Side-chain substitutions in a nanobody designed against competence protein ComFB

A phenylalanine on a helix of the target, competence protein ComFB from Bacillales, is the most distinctive residue of this site, and a cluster of side chains from the nanobody (VHH) binder gathers around it. All statements about binding here rest on the computed evaluation of predicted structures, not on measurement.

Target sequence: MTEPILVNVTEEIVHGLVRFLLFGPEYQTFCHCEKCEMEIAAYTLNRLPSNYVSTAEAREEVYNKLNNPIYISLLNKEIIRAIYAVGKSQNHS

Starting binder sequence: QLQLVESGGGLVQAGGSMRLSCAASRNLRYLTVGWHRQAPGKQRELVAKINDFQTAYADSVKGRFTISRDNTKNTVYLQMNSLKVEDTAVYYCAASRFGSYERYWGQGTQVTVSS

The predicted pose of the binder on its target:
């Protein structure tokens, strides 16, 4: 028997993609502090539907459905928008 | 716990090729795995990285280096071609899991490019 979980699969994917993009070569001049990272993720997530699951099997099934080019392209676009929105704030010098 | 073990480093002539391997103790799903390098007196810099969806490369290595992975062996590779003296550094494998802020590092492997 596996323990039950409560996980938002969209949040997990967005977290990974935010870190991938922000810590990539194109955004080296943007602030990389944890606060900015979380603000970018929050901005993105608040504009997307959630995908909560309660089992490991469901987590894998939803992850596989969301791992498609159309959805990942949408996420990347929303994250880039969020990077620029947060980067315009006064959270860096 | 995630353990990363690099291999494949060594001495190579300029213009040569070398492949680095990073063996992970767990499967690669939900991971971003990257290669970073640190030359003496310089800050560690990203070289290349890969996750379930995409790859990215530093401008200095585009066209010369290729990152790839073999999910059946839980291993990430860095194929380095057309090596230059300025590629000399300790190369580190790093990984992070989606949904976690924890970051795991290997011990590093030395790559030395001689002229």

Numbering is sequential along each chain and follows no antibody convention. The phenylalanine is target Phe20, which mainly faces the binder's CDR2 loop. CDR1 lies against the target helix bearing Glu60 and Tyr63, and CDR3 runs past target His15, Gly16 and Arg19. Each round makes one substitution in the current lead, initially the starting design, and is judged against it.

1. Valine in place of Phe98, in CDR3, leaves predicted binding essentially unchanged. The phenylalanine rests on target Gly16 and Tyr63, whereas the smaller valine only grazes Glu12 and Gly16. A new backbone hydrogen bond from binder Asp52 to target Asn67 may offset the lost packing. The starting design remains the current lead.

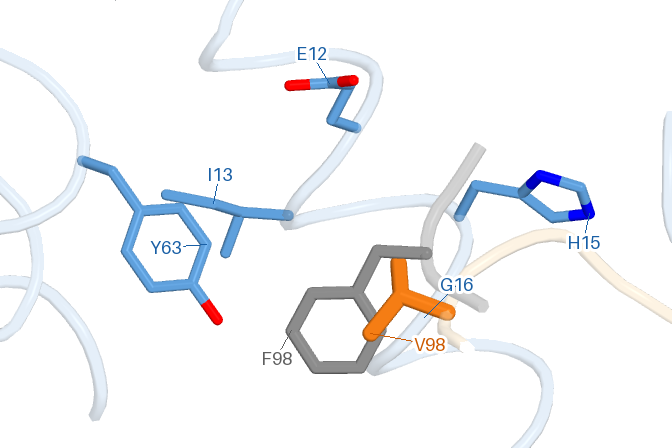
Valine (new, orange) in place of binder Phe98 (old, gray), with target residues including Glu12, Gly16 and Tyr63 in blue. Only one of the repeated predictions is pictured each time, with dashes for its possible hydrogen bonds; the text follows the consensus of the predictions, so the two can differ.

2. Leucine in place of Asn51, in CDR2, underperforms in silico and is set aside. The asparagine lies against target Phe20, a seemingly suitable partner for a hydrophobic residue. The variant cannot be placed reliably on the target, so a poor fit of leucine's bulkier tip is only a conjecture.

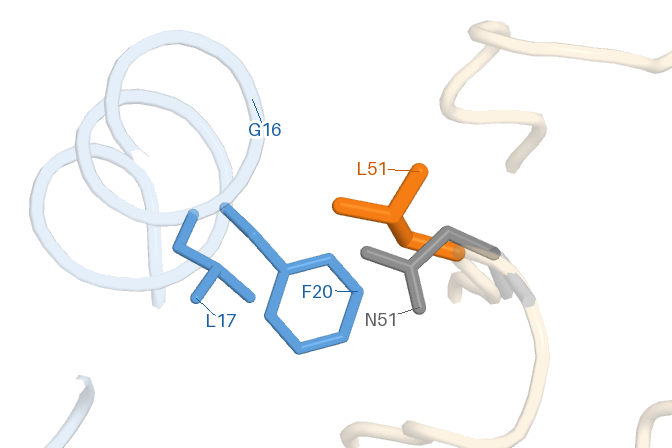
Leucine in place of binder Asn51, near target Gly16, Leu17 and Phe20.

3. With glutamate in place of Phe53, in CDR2, predicted affinity falls steeply. The ring sits among target Ile13, Leu17, Tyr63, Asn67 and Ile72, a largely hydrophobic patch. No dependable binding mode emerges for the variant, plausibly because a carboxylate is costly to remove from water and cannot replace the ring's packing. Phe53 stays.

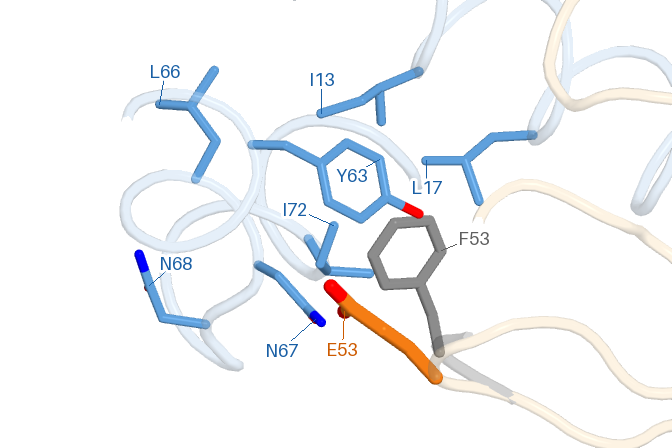
Glutamate in place of binder Phe53, overlaid on the earlier design's pose among target Ile13, Leu17, Tyr63, Asn67 and Ile72.

4. Leucine in place of Arg29, in CDR1, is predicted to diminish binding. The arginine forms a salt bridge with target Glu60, lies along Tyr63 and hydrogen-bonds to Asn64. The variant's position on the target is uncertain, but leucine can supply neither polar interaction, which probably accounts for the decline. Arg29 is retained.

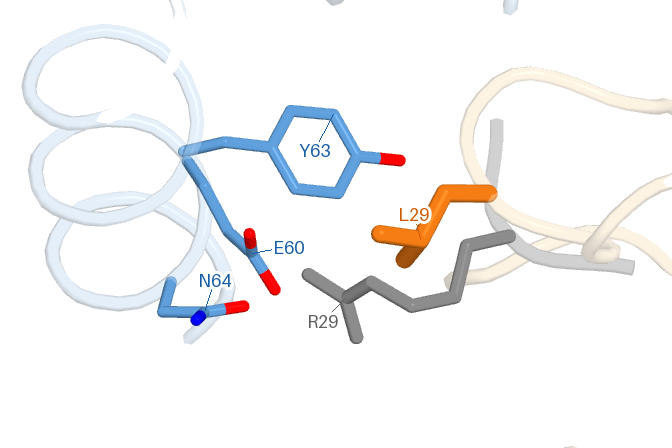
Leucine in place of binder Arg29, beside target Glu60, Tyr63 and Asn64.

5. With tyrosine in place of Gly99, in CDR3, predicted affinity rises steeply. Glycine offers a backbone hydrogen bond to target His15, while tyrosine instead lays its ring against Glu12 and His15. Elsewhere, binder Asp52 and Arg97 gain backbone hydrogen bonds to target Asn67 and Arg19, respectively, and binder Tyr101 reaches target Glu37, although binder Phe98 loses target Tyr63. Added surface coverage and a resettled loop may both contribute. This variant becomes the current lead.

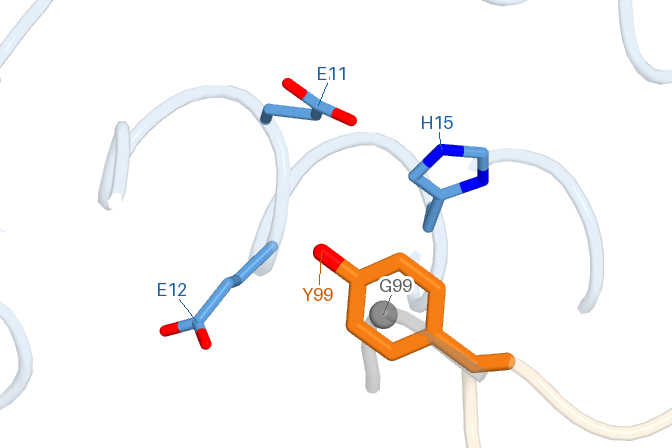
Tyrosine in place of binder Gly99, with target Glu11, Glu12 and His15.

6. Tryptophan in place of Tyr30, in CDR1, is predicted to be harmless but brings no clear benefit. Both rings hydrogen-bond to target Glu60 and touch Tyr63, and the larger indole also covers Glu12, Arg59 and Glu60. Binder Phe98 regains target Tyr63, but binder Asp52 loses its bond to target Asn67, and binder Tyr99 leaves target His15. These changes appear to cancel, and the current lead stands.

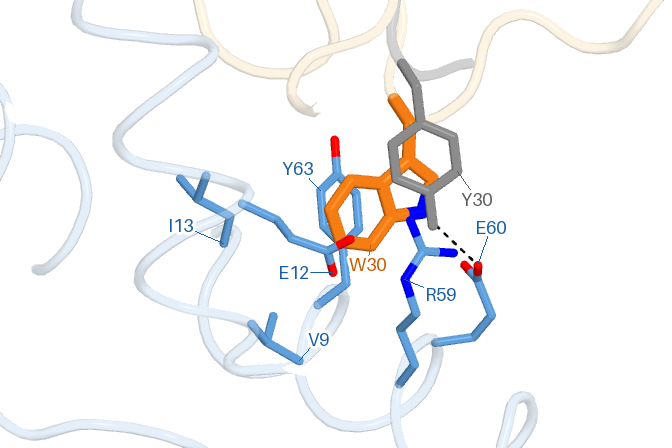
Tryptophan in place of binder Tyr30, near target Glu12, Arg59, Glu60 and Tyr63.

7. Tyrosine in place of Gln54, in CDR2, greatly reduces predicted binding and is not kept. Glutamine contacts target Phe20 and hydrogen-bonds to Asn76. Tyrosine gives up that bond and meets Leu17, Phe20 and Ile72. The contacts alone do not explain so large a drop, though the long, rigid ring may be hard to accommodate.

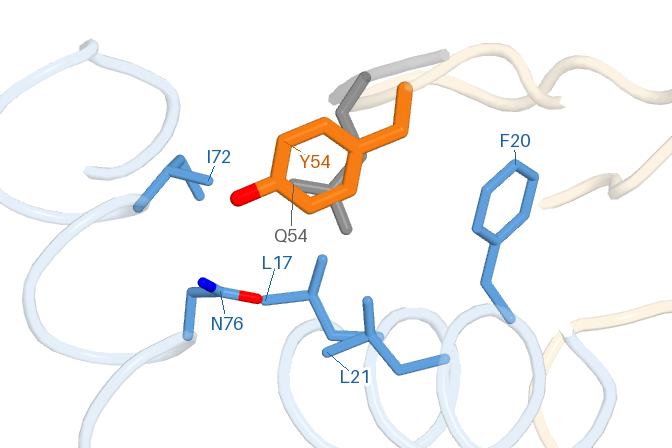
Tyrosine in place of binder Gln54, with target Leu17, Phe20, Ile72 and Asn76.

8. Leucine in place of Gln54 performs on a par with the current lead in silico. It trades the bond to target Asn76 for nonpolar contact with Leu17 and Leu21 while staying on Phe20, and binder Lys49 loses its hydrogen bond to the backbone of target Phe23. The Asn76 bond thus seems replaceable, which points to size or shape as tyrosine's difficulty in round 7. Gln54 remains.

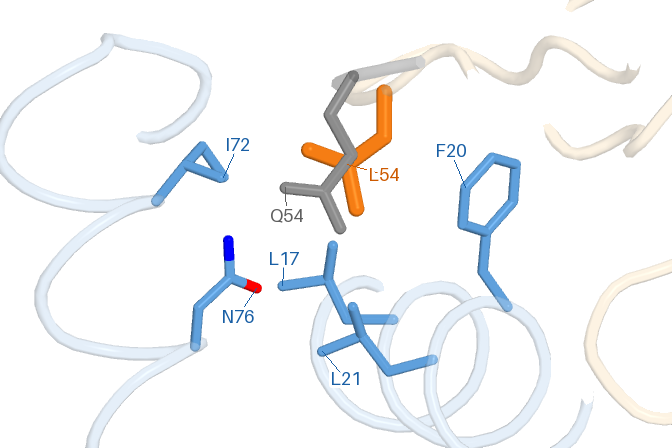
Leucine in place of binder Gln54, with target Leu17, Phe20, Leu21 and Asn76.

9. Serine in place of Tyr99 is predicted to be very harmful. The ring's packing against target Glu12 and His15 dwindles to a faint touch on His15, and the backbone of binder Arg97 no longer bonds to target Arg19. Serine is probably too short to cover this part of the helix, and Tyr99 is kept.

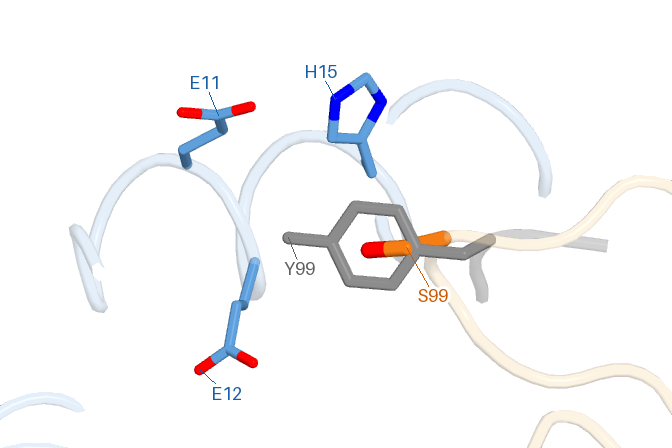
Serine in place of binder Tyr99, beside target Glu11, Glu12 and His15.

10. Valine in place of Phe98, now with Tyr99 beside it, underperforms badly in silico and is discarded. In the current lead the phenylalanine rests on target Gly16, whose lack of a side chain lets a ring approach the helix closely. The variant yields no trustworthy model of the complex. The contrast with round 1 suggests that the loop depends more on Phe98 once it carries Tyr99.

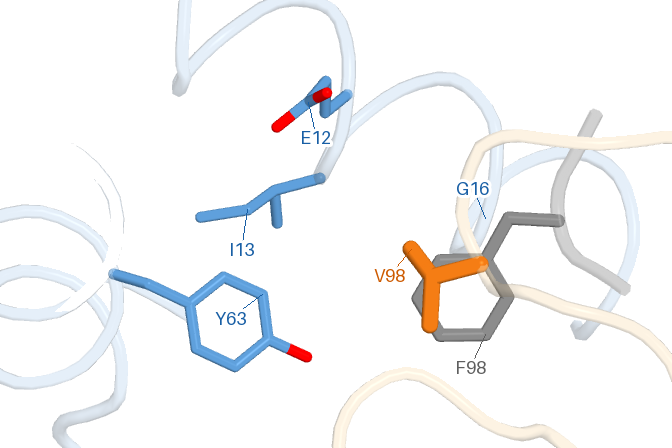
Valine in place of binder Phe98, near target Glu12, Ile13, Gly16 and Tyr63.

11. With histidine in place of Tyr99, predicted binding is reduced, though less severely than with serine. The smaller ring still meets target His15 but no longer reaches Glu12. Partial coverage of the helix may explain the intermediate result in this background. The current lead is unchanged.

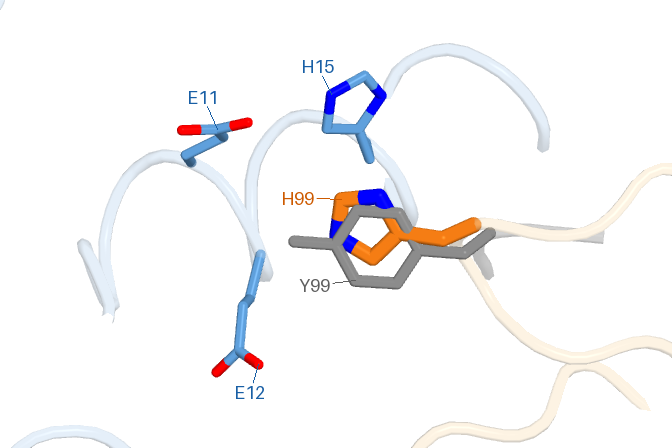
Histidine in place of binder Tyr99, with target Glu11, Glu12 and His15.

12. Threonine in place of Ala56, in CDR2, is predicted to diminish binding sharply. Either residue contacts target Phe20, and the only interaction lost is the backbone hydrogen bond from binder Arg97 to target Arg19. The contacts offer little explanation, but a branched side chain may crowd the cluster around Phe20. Ala56 stays.

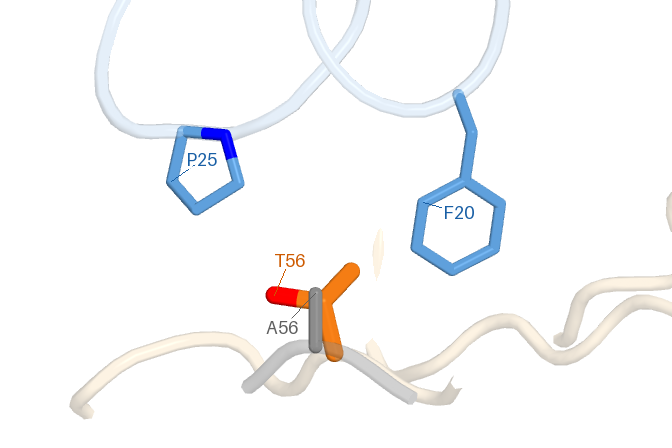
Threonine in place of binder Ala56, beside target Phe20 and Pro25.

13. Arginine in place of Tyr101, in CDR3, outperforms the current lead in silico and is carried forward. Tyrosine lies against target Arg19, Glu34 and Glu37 and hydrogen-bonds to Glu37. Arginine keeps the packing with Arg19 and Glu34, forms a salt bridge with Glu37 and bonds to the backbone of His32. These gains apparently outweigh both the nearby positive charge of target Arg19 and the loss of its bond to binder Arg97.

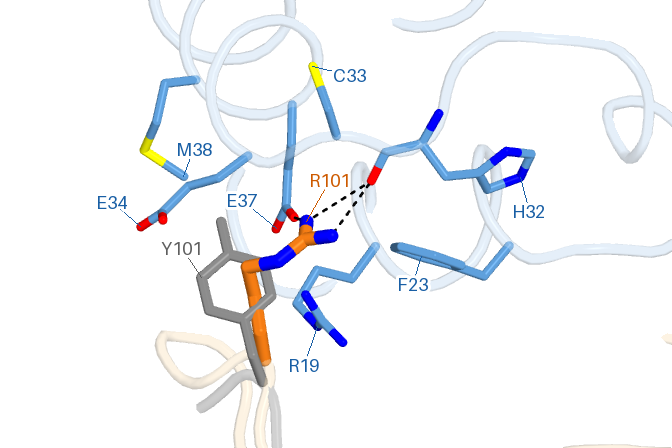
Arginine in place of binder Tyr101, among target Arg19, His32, Glu34 and Glu37.

14. Arginine in place of Tyr30 is predicted to boost binding. It preserves contact with target Tyr63, adds packing against Glu12 and Arg59, and replaces the hydrogen bond to Glu60 with salt bridges to both Glu12 and Glu60. Since tryptophan's broader packing brings no gain in round 6, charge pairing is the likelier cause, despite the like charge of target Arg59. Arg30 joins the current lead.

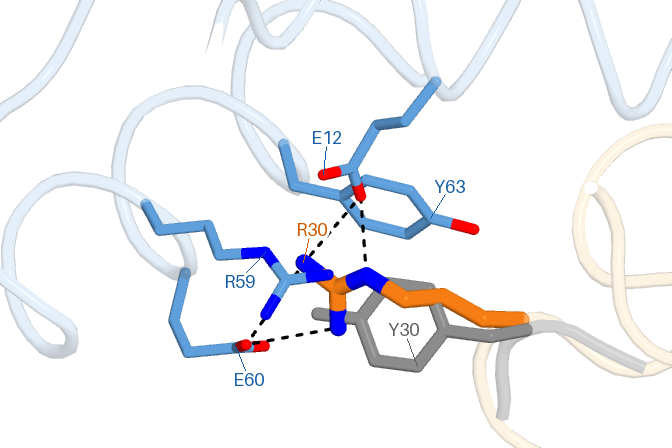
Arginine in place of binder Tyr30, with target Glu12, Arg59, Glu60 and Tyr63.

15. With serine in place of Asp52, in CDR2, predicted affinity falls a long way. Serine reproduces the hydrogen bond and packing with target Tyr63 and the backbone bond to Asn67, and binder Arg29 even gains a backbone bond to target Tyr63. The contacts do not explain the result. One possibility is that aspartate's charge steadies the binder's arginine-rich loops. Asp52 is retained.

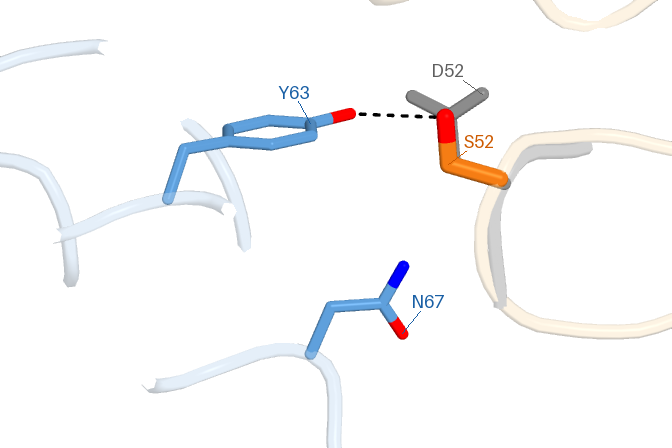
Serine in place of binder Asp52, beside target Tyr63 and Asn67.

16. Asparagine in place of Tyr99 makes little difference to predicted binding. In the current lead, tyrosine spans target Glu11, Glu12 and His15 and hydrogen-bonds to Glu11, whereas asparagine contacts only His15. Histidine makes that same contact yet underperforms in round 11, so the background may matter: binder Arg30 now engages target Glu12 and could make the ring less necessary. Tyr99 remains.

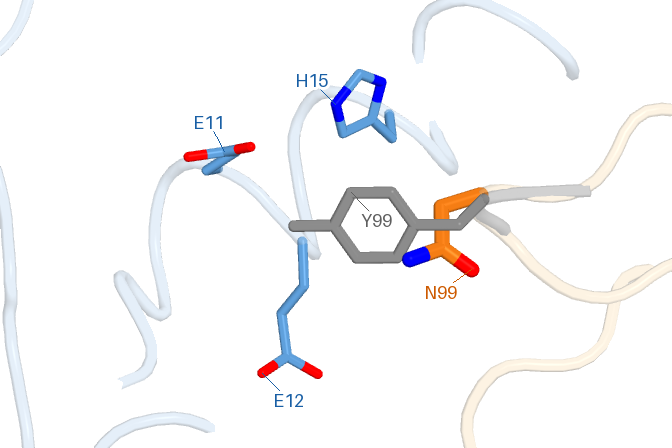
Asparagine in place of binder Tyr99, near target Glu11, Glu12 and His15.

17. Serine in place of Thr55, in CDR2, is predicted to be harmless, with no advantage that would carry it forward. Both residues merely brush target Phe20, so threonine's extra methyl group probably adds little to the interface.

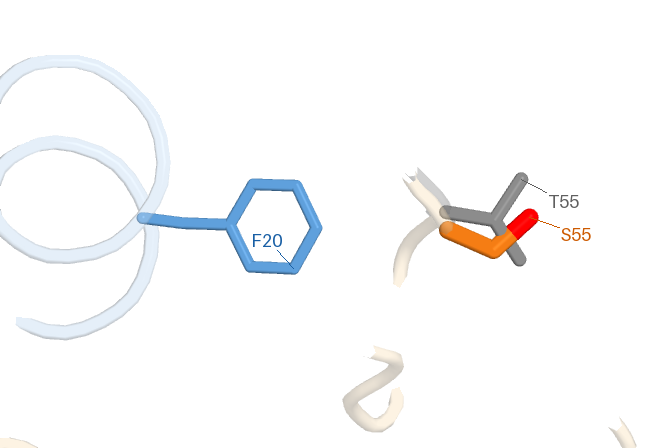
Serine in place of binder Thr55, with target Phe20.

18. With glutamate in place of Thr55, predicted binding is about the same. Contact with target Phe20 stays marginal, and binder Phe98 loses its packing against target Tyr63 at no evident cost. The position seems peripheral enough to tolerate a charge. The current lead keeps Thr55.

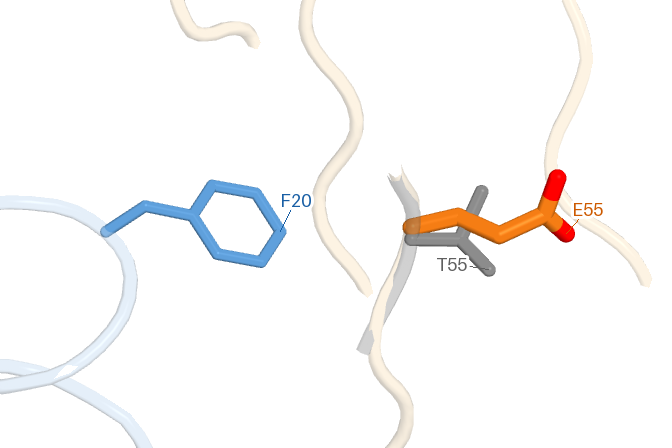
Glutamate in place of binder Thr55, with target Phe20.

The highest-ranked design in the series is that of round 14, which carries arginine in place of Tyr30, tyrosine in place of Gly99 and arginine in place of Tyr101. It far outperforms the starting design in silico, and its interface is predicted with confidence.

Final binder sequence: QLQLVESGGGLVQAGGSMRLSCAASRNLRRLTVGWHRQAPGKQRELVAKINDFQTAYADSVKGRFTISRDNTKNTVYLQMNSLKVEDTAVYYCAASRFYSRERYWGQGTQVTVSS

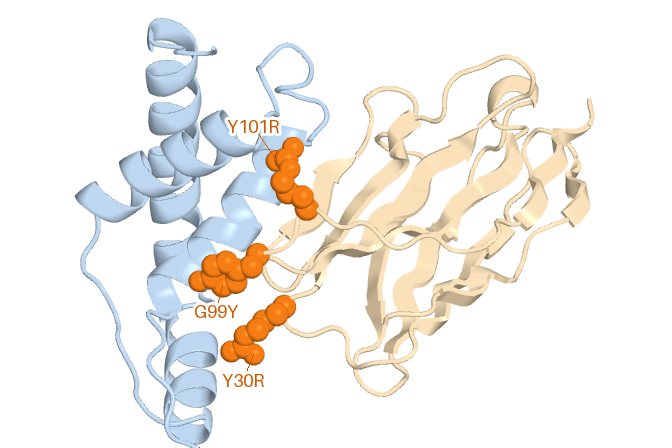
The whole final complex, with the target in pale blue, the binder in pale orange and the substituted side chains Arg30, Tyr99 and Arg101 as orange spheres.

The predictions favor a binder that fits closely over the hydrophobic part of this site and brings positive charge to the glutamates around it. Arginine suits binder positions 29 and 30, facing target Glu60 and Glu12, and position 101, facing target Glu37. In CDR2, the models favor Phe53 on the patch around target Ile13, Leu17 and Ile72, Asp52 at target Tyr63, and compact Asn51 and Ala56 against target Phe20. In CDR3, they favor Phe98 over target Gly16 and a side chain at position 99 that packs against target His15. Tyrosine serves well there, and asparagine matches it with Arg30 and Arg101 present. Binder position 54 accepts glutamine or leucine, and position 55 tolerates threonine, serine or glutamate.

In the binder, the predictions argue against leucine at 29 or 51, serine at 52, glutamate at 53, tyrosine at 54 and threonine at 56. They also disfavor glycine, serine or histidine at 99 in the backgrounds tested, and valine at 98 when tyrosine occupies 99.